# Editing a nanobody against an anti-sigma factor antagonist

The target is an anti-sigma factor antagonist from Alphaproteobacteria.

Target sequence: MNMTEEMRGEVLVLRLAEARLDASKAPALREELIRRVEAGHDRIVLDLSATEFMDSSGLGALVSGLKRMGARGTLAIAGAQGAVARLFQLTRMDRVFALHPSTDAALAQFGV

Starting nanobody, numbered sequentially along the chain: EVQLVESGGGLVQAGGSLRLSCVASGITLKDSVNAWYRQPPGNERDWVATILDDVTVYADSVKGRFTVSRDNAKNTLYLQMNSLEPEDTATYYCWDFLGNIWGQGTLVTVSS

Structure prediction before any mutation:
Amino acid sequence: MNMTEEMRGEVLVLRLAEARLDASKAPALREELIRRVEAGHDRIVLDLSATEFMDSSGLGALVSGLKRMGARGTLAIAGAQGAVARLFQLTRMDRVFALHPSTDAALAQFGV
Amino acid sequence: EVQLVESGGGLVQAGGSLRLSCVASGITLKDSVNAWYRQPPGNERDWVATILDDVTVYADSVKGRFTVSRDNAKNTLYLQMNSLEPEDTATYYCWDFLGNIWGQGTLVTVSS
């Protein structure tokens, strides 16, 4: 999976370089998120600014990561735009995930 | 043919309970986002609850009183409505994201 990672203080920033998050990519995304949560990361920013399309399979992967973190962790979504932003709105998953216009905006909420 | 069919509506006194069902045919609910909406008389359709996998989210007005669930083996979405109030009077619709399809609705009337 095309993804970069960076620590900003105690926050892990994951930047996806995948244009599509559908059934073909969702399992890999799920595994990558769960691995970092199990390694002890409890503050994650996932930057989706390069993603042009996501479906319910991709949303399911994000939900899996969020559930693995539990009440003590935070999975923030940054840079969702176009069809991806509309997917969060139409499904009302914008009420489940913390959405930010950019990674910098998300980091500011963490005080980074 | 793809359709969603709601049932379980009716007349109930305030404080009562109802369970709504939405049976899907021609489409599988398992991998989709599903939601309940309601339209009070003379008003716009309002969001009630969303389910994806086993994650649920609710409108503030129903949180703690309503529970959305899905039985994938029966291809059926449910809404358990407890502690009903007259303000819950509406036609209730189920919605499927992947099919982008609505049911015909089931009327719930809550009397004081």

All structures and binding effects described here are computed, and none has been measured.

1. The first edit, p.Leu52Asp, replaces a CDR2 leucine that rests against the target's Leu59 and Met93. The result is a large predicted loss, so the starting design remains the current lead. The variant cannot be placed reliably on the target, probably because a charged carboxylate is costly to bury among hydrophobic side chains.

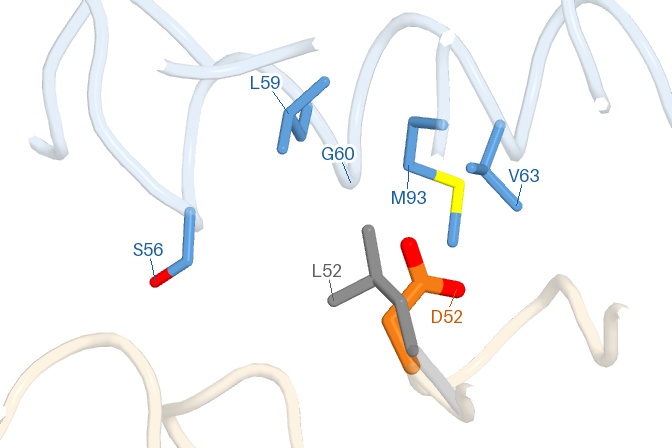
The p.Leu52Asp variant laid onto the earlier pose near target Leu59, Val63 and Met93, with the old side chain gray, the new one orange and target residues blue. Dashes in these pictures mark polar contacts in a single prediction; only those that persist from model to model count as bonds in the text.

2. This trial pairs p.Asp53Glu in CDR2 with p.Phe97Leu in CDR3. Asp53 only grazes target Lys67, while Phe97 lies against target Leu87 and Thr91. Together they bring a predicted gain and become the current lead. Glu53 reaches lightly toward target Arg30 and Gly60, and Leu97 keeps the Leu87 contact. A longer acid may suit the nearby arginine, but neither edit can be credited alone.

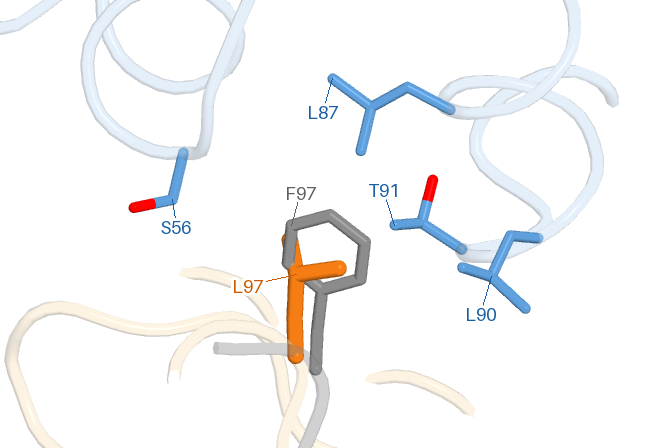
The p.Phe97Leu edit beside target Leu87, Leu90 and Thr91.

3. In CDR3, p.Trp95Met changes a tryptophan that leans on target Leu90. A large predicted loss rules it out. Methionine makes no lasting contact, and the binder's Tyr58 loses its backbone hydrogen bond to target Arg95. A thin, flexible chain seems a poor substitute for the broad ring.

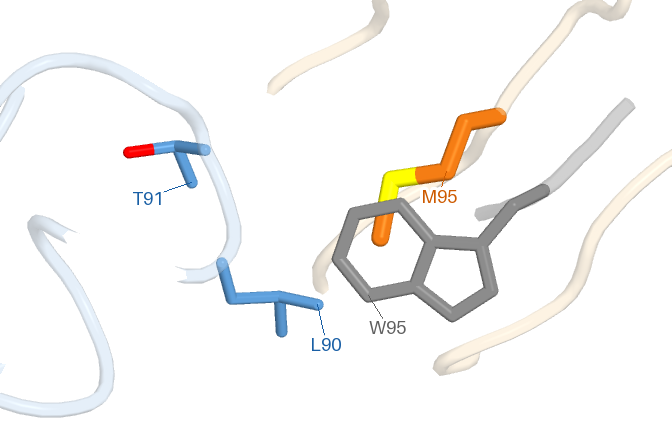
The p.Trp95Met edit near target Leu90 and Thr91.

4. The edit p.Val33Leu enlarges a CDR1 residue that sits against target Thr91. Predicted binding is essentially unchanged, and valine stays. Leucine touches both Thr91 and Met93 on the target, so there appears to be room for it, though the extra contact brings no clear benefit.

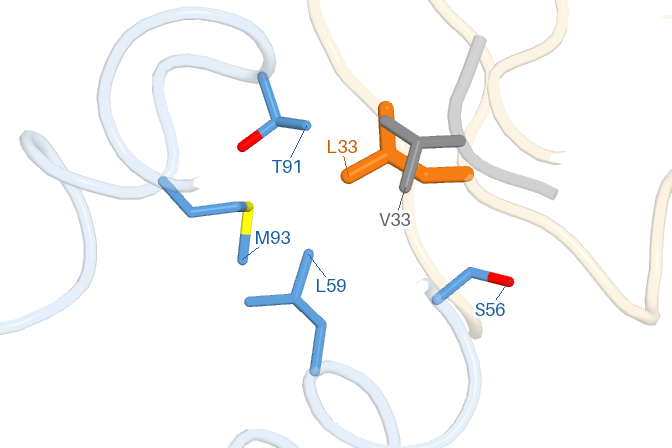
The p.Val33Leu edit near target Thr91 and Met93.

5. With p.Trp95Tyr, a different aromatic replaces the tryptophan on target Leu90. This is a predicted loss, milder than with methionine, and Trp95 is kept. Tyrosine only skims Leu90, suggesting that its smaller ring does part of the job but lacks the reach.

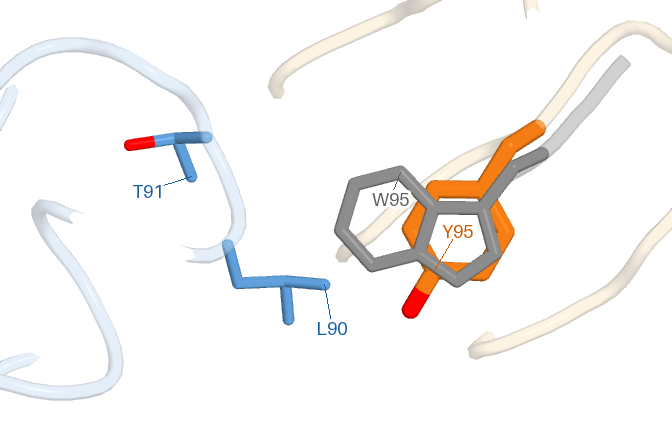
The p.Trp95Tyr edit near target Leu90 and Thr91.

6. Next come p.Val33Ile and p.Leu97Phe, at residues that contact target Thr91 and Leu87, respectively. The pair gives a predicted loss and is dropped. Ile33 adds a contact with target Ser56, and Phe97 regains Thr91. Two larger side chains around Thr91 may crowd each other, although the contacts alone do not explain the result.

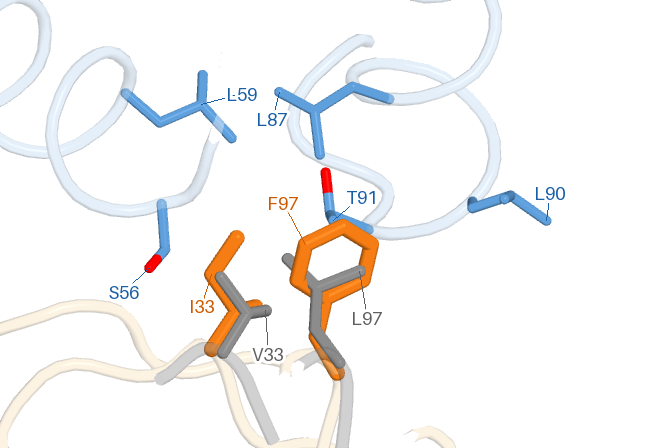
The p.Val33Ile and p.Leu97Phe edits around target Ser56, Leu87 and Thr91.

7. The CDR2 edit p.Thr50Arg replaces a threonine that nestles against target Thr91 and hydrogen-bonds to its backbone. The predicted loss is large, and Thr50 stays. No dependable binding pose emerges. Arginine is probably too long for this close fit, and it brings positive charge near target Arg92.

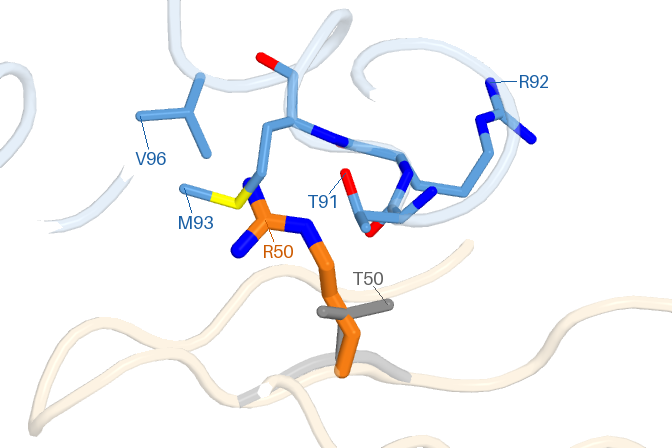
The p.Thr50Arg variant laid onto the earlier pose near target Thr91, Arg92 and Met93.

8. In p.Val33Asn, a polar residue of similar size replaces the valine against target Thr91. It is set aside after a large predicted loss. The modelled complex becomes uncertain. Since leucine is tolerated, the likely problem is an amide in a spot that favors nonpolar contact.

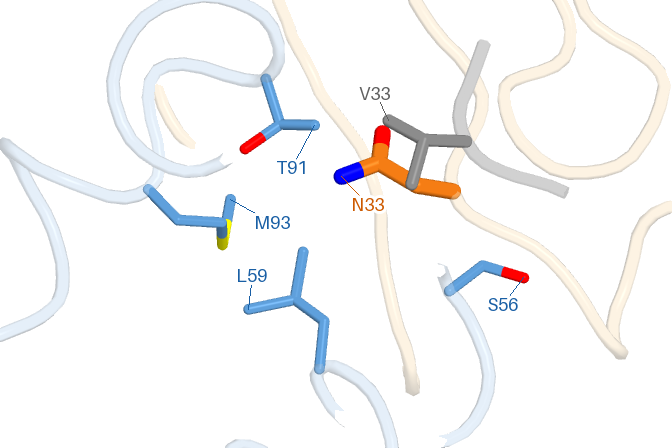
The p.Val33Asn edit with target Leu59, Thr91 and Met93.

9. The edit p.Ser32Asp alters a CDR1 serine that brushes target Ser56. A predicted gain makes this the current lead. Asp32 hydrogen-bonds to Ser56, while the binder's Asp31 gives up its backbone bond to the same residue. The carboxylate may be a better partner for that serine.

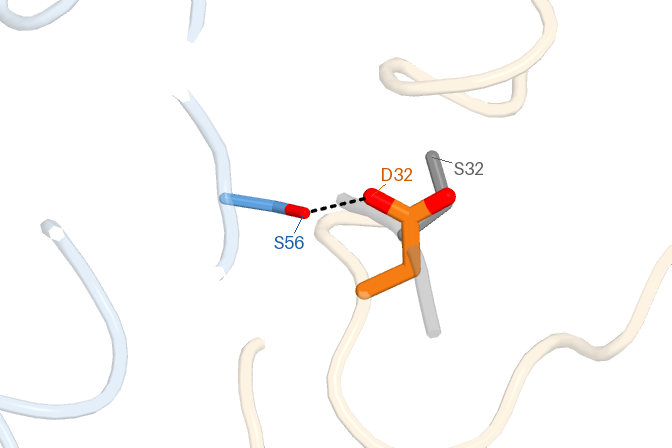
The p.Ser32Asp edit beside target Ser56.

10. The binder's Leu97, now touching target Ser56 and Leu87, is changed by p.Leu97Met. The outcome is a predicted loss, so leucine remains. Methionine touches the same residues, which leaves the cause unclear, though its greater flexibility may cost something.

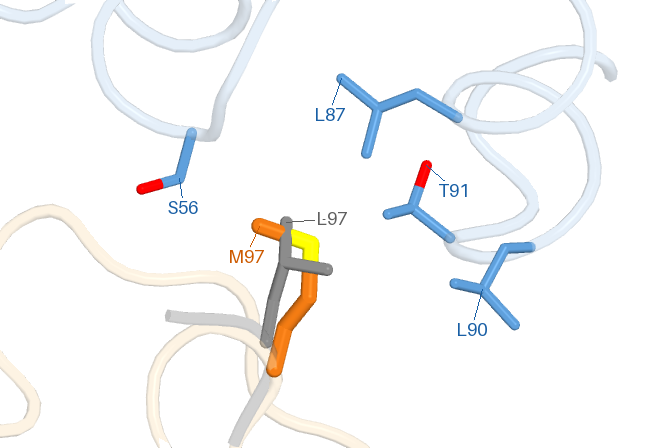
The p.Leu97Met edit near target Ser56 and Leu87.

11. At the same position, p.Leu97Asn puts an amide where leucine meets target Ser56 and Leu87. It yields a predicted loss and is not kept. Asn97 hydrogen-bonds to Ser56, and the binder's Leu98 settles against target Asp55 and Ser56, but the Leu87 contact disappears. The new interactions apparently fail to replace leucine's hydrophobic fit.

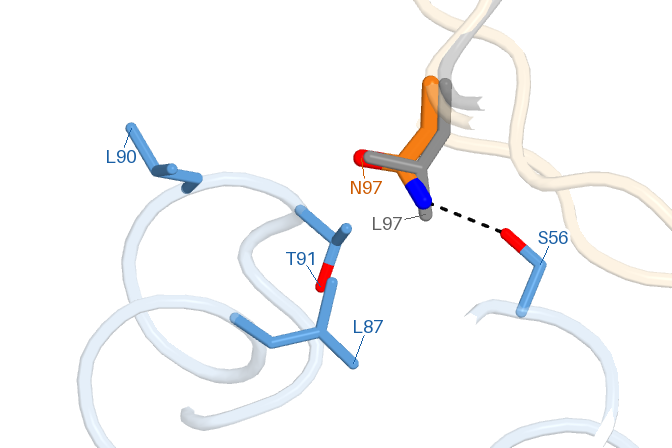
The p.Leu97Asn edit near target Ser56 and Leu87.

12. One residue along in CDR3, p.Leu98Glu replaces a leucine that has only a glancing contact with target Ser56. The variant earns a predicted gain and becomes the current lead. Glu98 lies against Ser56 and hydrogen-bonds to its side chain and backbone, while the binder's Asp32 loses its own bond there. These bonds seem to outweigh any repulsion from nearby target Asp55.

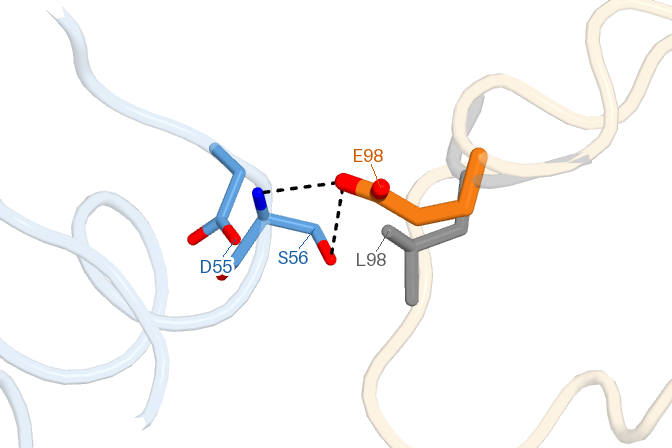
The p.Leu98Glu edit beside target Asp55 and Ser56.

13. The edit p.Asp32Tyr swaps the aspartate, now only just in contact with target Ser56, for an aromatic ring. A large predicted loss follows, and Asp32 stays. Tyrosine also just grazes Ser56, while the binder's Val33 gains a backbone hydrogen bond to it and Leu52 picks up target Met93. These contacts do not explain the loss, but the ring may disturb the shape of CDR1.

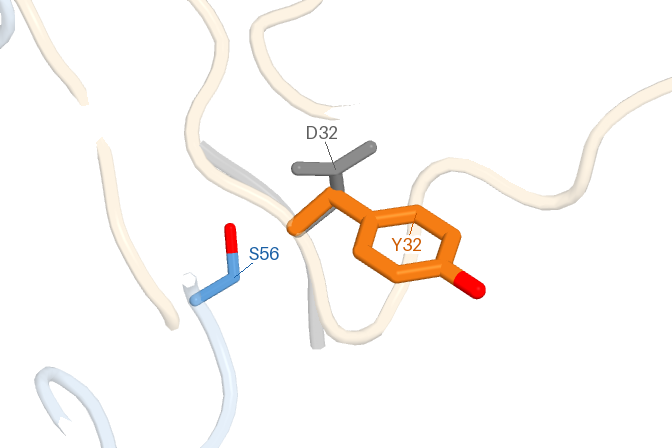
The p.Asp32Tyr edit beside target Ser56.

14. This trial combines p.Thr50Ala and p.Glu98Gln. Thr50 hydrogen-bonds to the backbone of target Thr91, and Glu98 bonds to target Ser56 close to Asp55. The combination is a large predicted loss and is discarded. Ala50 has no hydroxyl and hardly reaches Thr91, while Gln98 still bonds to Ser56 but no longer to its backbone. The binder's Asp32 regains its Ser56 bond and Leu97 meets Thr91, evidently without compensating. Either lost backbone bond could be responsible.

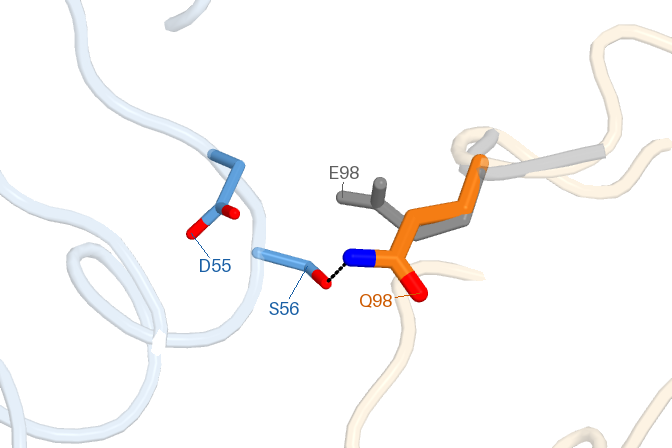
The p.Glu98Gln edit beside target Asp55 and Ser56.

15. With p.Glu53Gly, the binder sheds a side chain that in the current lead forms a salt bridge with target Arg30. Glu53 is retained, as the edit produces a predicted loss. Glycine has no stable contact, although the binder's Leu52 gains one with target Met93. The missing charge pair is the likely cause, perhaps along with a looser loop.

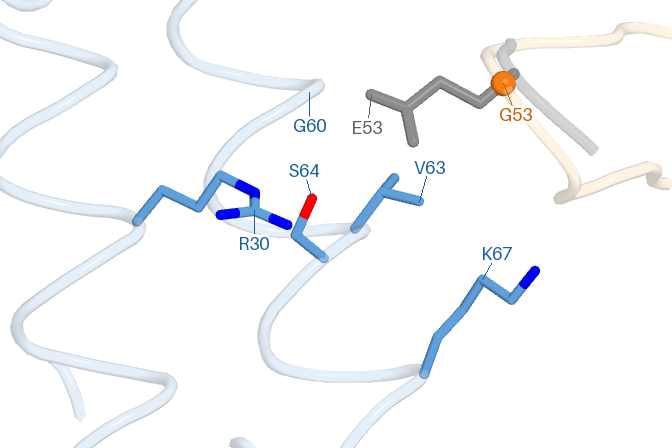
The p.Glu53Gly edit near target Arg30, Gly60 and Lys67.

16. The edit p.Asp32Gly removes the side chain that lightly touches target Ser56. Here the result is a predicted loss, and the current lead stands. Gly32 makes no consistent contact, and the binder's Glu98 moves away from target Asp55 and loses its hydrogen bonds to Ser56. Given the tyrosine result too, Asp32 may help shape the loops around this site.

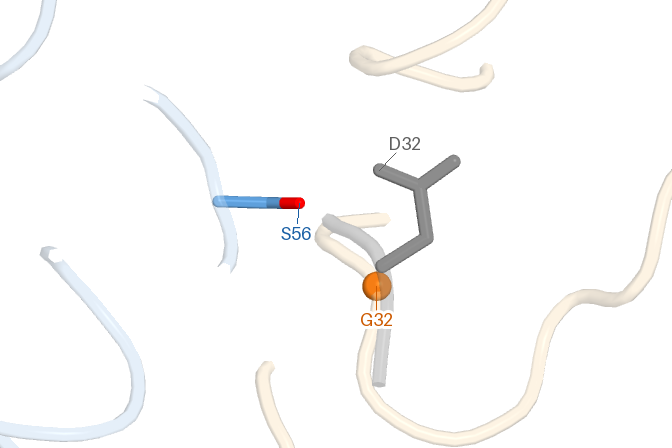
The p.Asp32Gly edit beside target Ser56.

17. Here p.Leu52Asp accompanies p.Glu98Leu. Leu52 now rests on target Leu59 and Val63, and Glu98 hydrogen-bonds to target Ser56. The pair is rejected with a large predicted loss. No trustworthy pose is found. Asp52 alone had that effect in trial 1, so it is probably the main cause, though undoing the gain at position 98 may contribute.

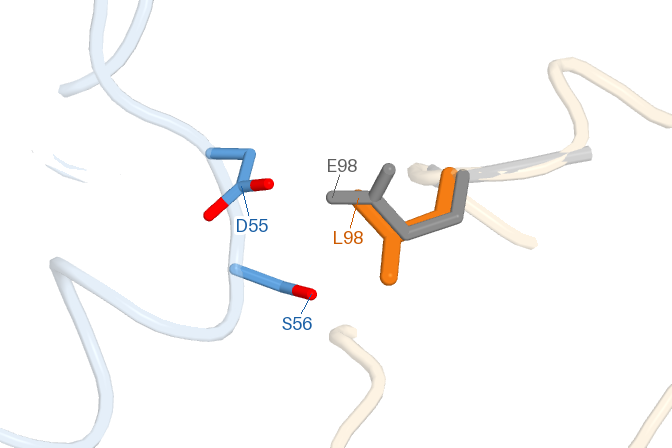
The p.Glu98Leu edit, with the variant laid onto the earlier pose near target Asp55 and Ser56.

18. The edit p.Val33Gly strips away the side chain that meets target Thr91. It causes a large predicted loss, and valine is kept. Gly33 only brushes target Ser56. The binder's Glu53 and Leu97 pick up target Gly60 and Thr91, respectively, while its Val55 loses target Val96. The interface seems to shift once this small hydrophobic support is gone.

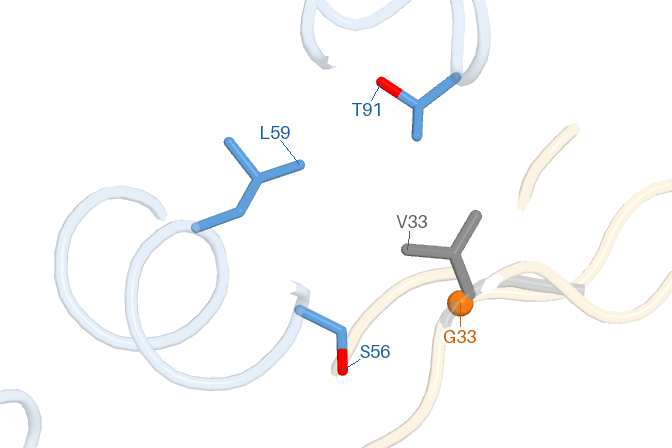
The p.Val33Gly edit near target Ser56, Leu59 and Thr91.

The best design overall is the one from trial 12, carrying p.Ser32Asp, p.Asp53Glu, p.Phe97Leu and p.Leu98Glu. It shows a large predicted gain over the start, and its interface is modelled with confidence.

Final sequence: EVQLVESGGGLVQAGGSLRLSCVASGITLKDDVNAWYRQPPGNERDWVATILEDVTVYADSVKGRFTVSRDNAKNTLYLQMNSLEPEDTATYYCWDLEGNIWGQGTLVTVSS

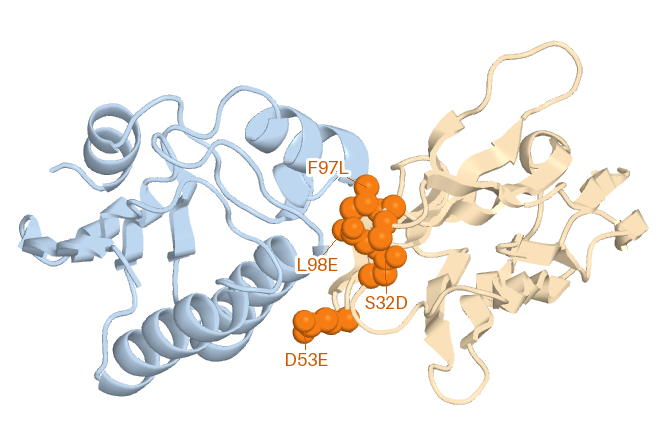
The final complex, with the target pale blue, the binder pale orange and the side chains that differ from the start as orange spheres.

Against this target, the predictions favor a well-fitted hydrophobic center. On the binder, that means leucine at 52 against target Leu59 and Val63, tryptophan at 95 against Leu90, and leucine at 97 against Leu87. Target Thr91 is best served by valine or leucine at binder position 33 and by threonine at 50, whose hydroxyl can bond to its backbone.

Around that center, the predictions favor acidic residues: Glu53 facing target Arg30, and Glu98 bonding to target Ser56, with Asp32 in apparent support. The modelled interface also includes salt bridges from the binder's Asp54 and Asp60 to target Lys67 and Arg95, backbone bonds involving its Asp31 and Tyr58, and close contacts from its Trp47, Val55 and Val57, though no trial edits these positions.

The predictions argue against a charge at binder position 52, arginine at 50, a smaller side chain at 95, asparagine or glycine at 33, methionine or asparagine at 97, tyrosine or glycine at 32, and glycine at 53. Extra contacts alone are a poor guide, since the favored side chains are those whose size and polarity appear to match the patch of target they face.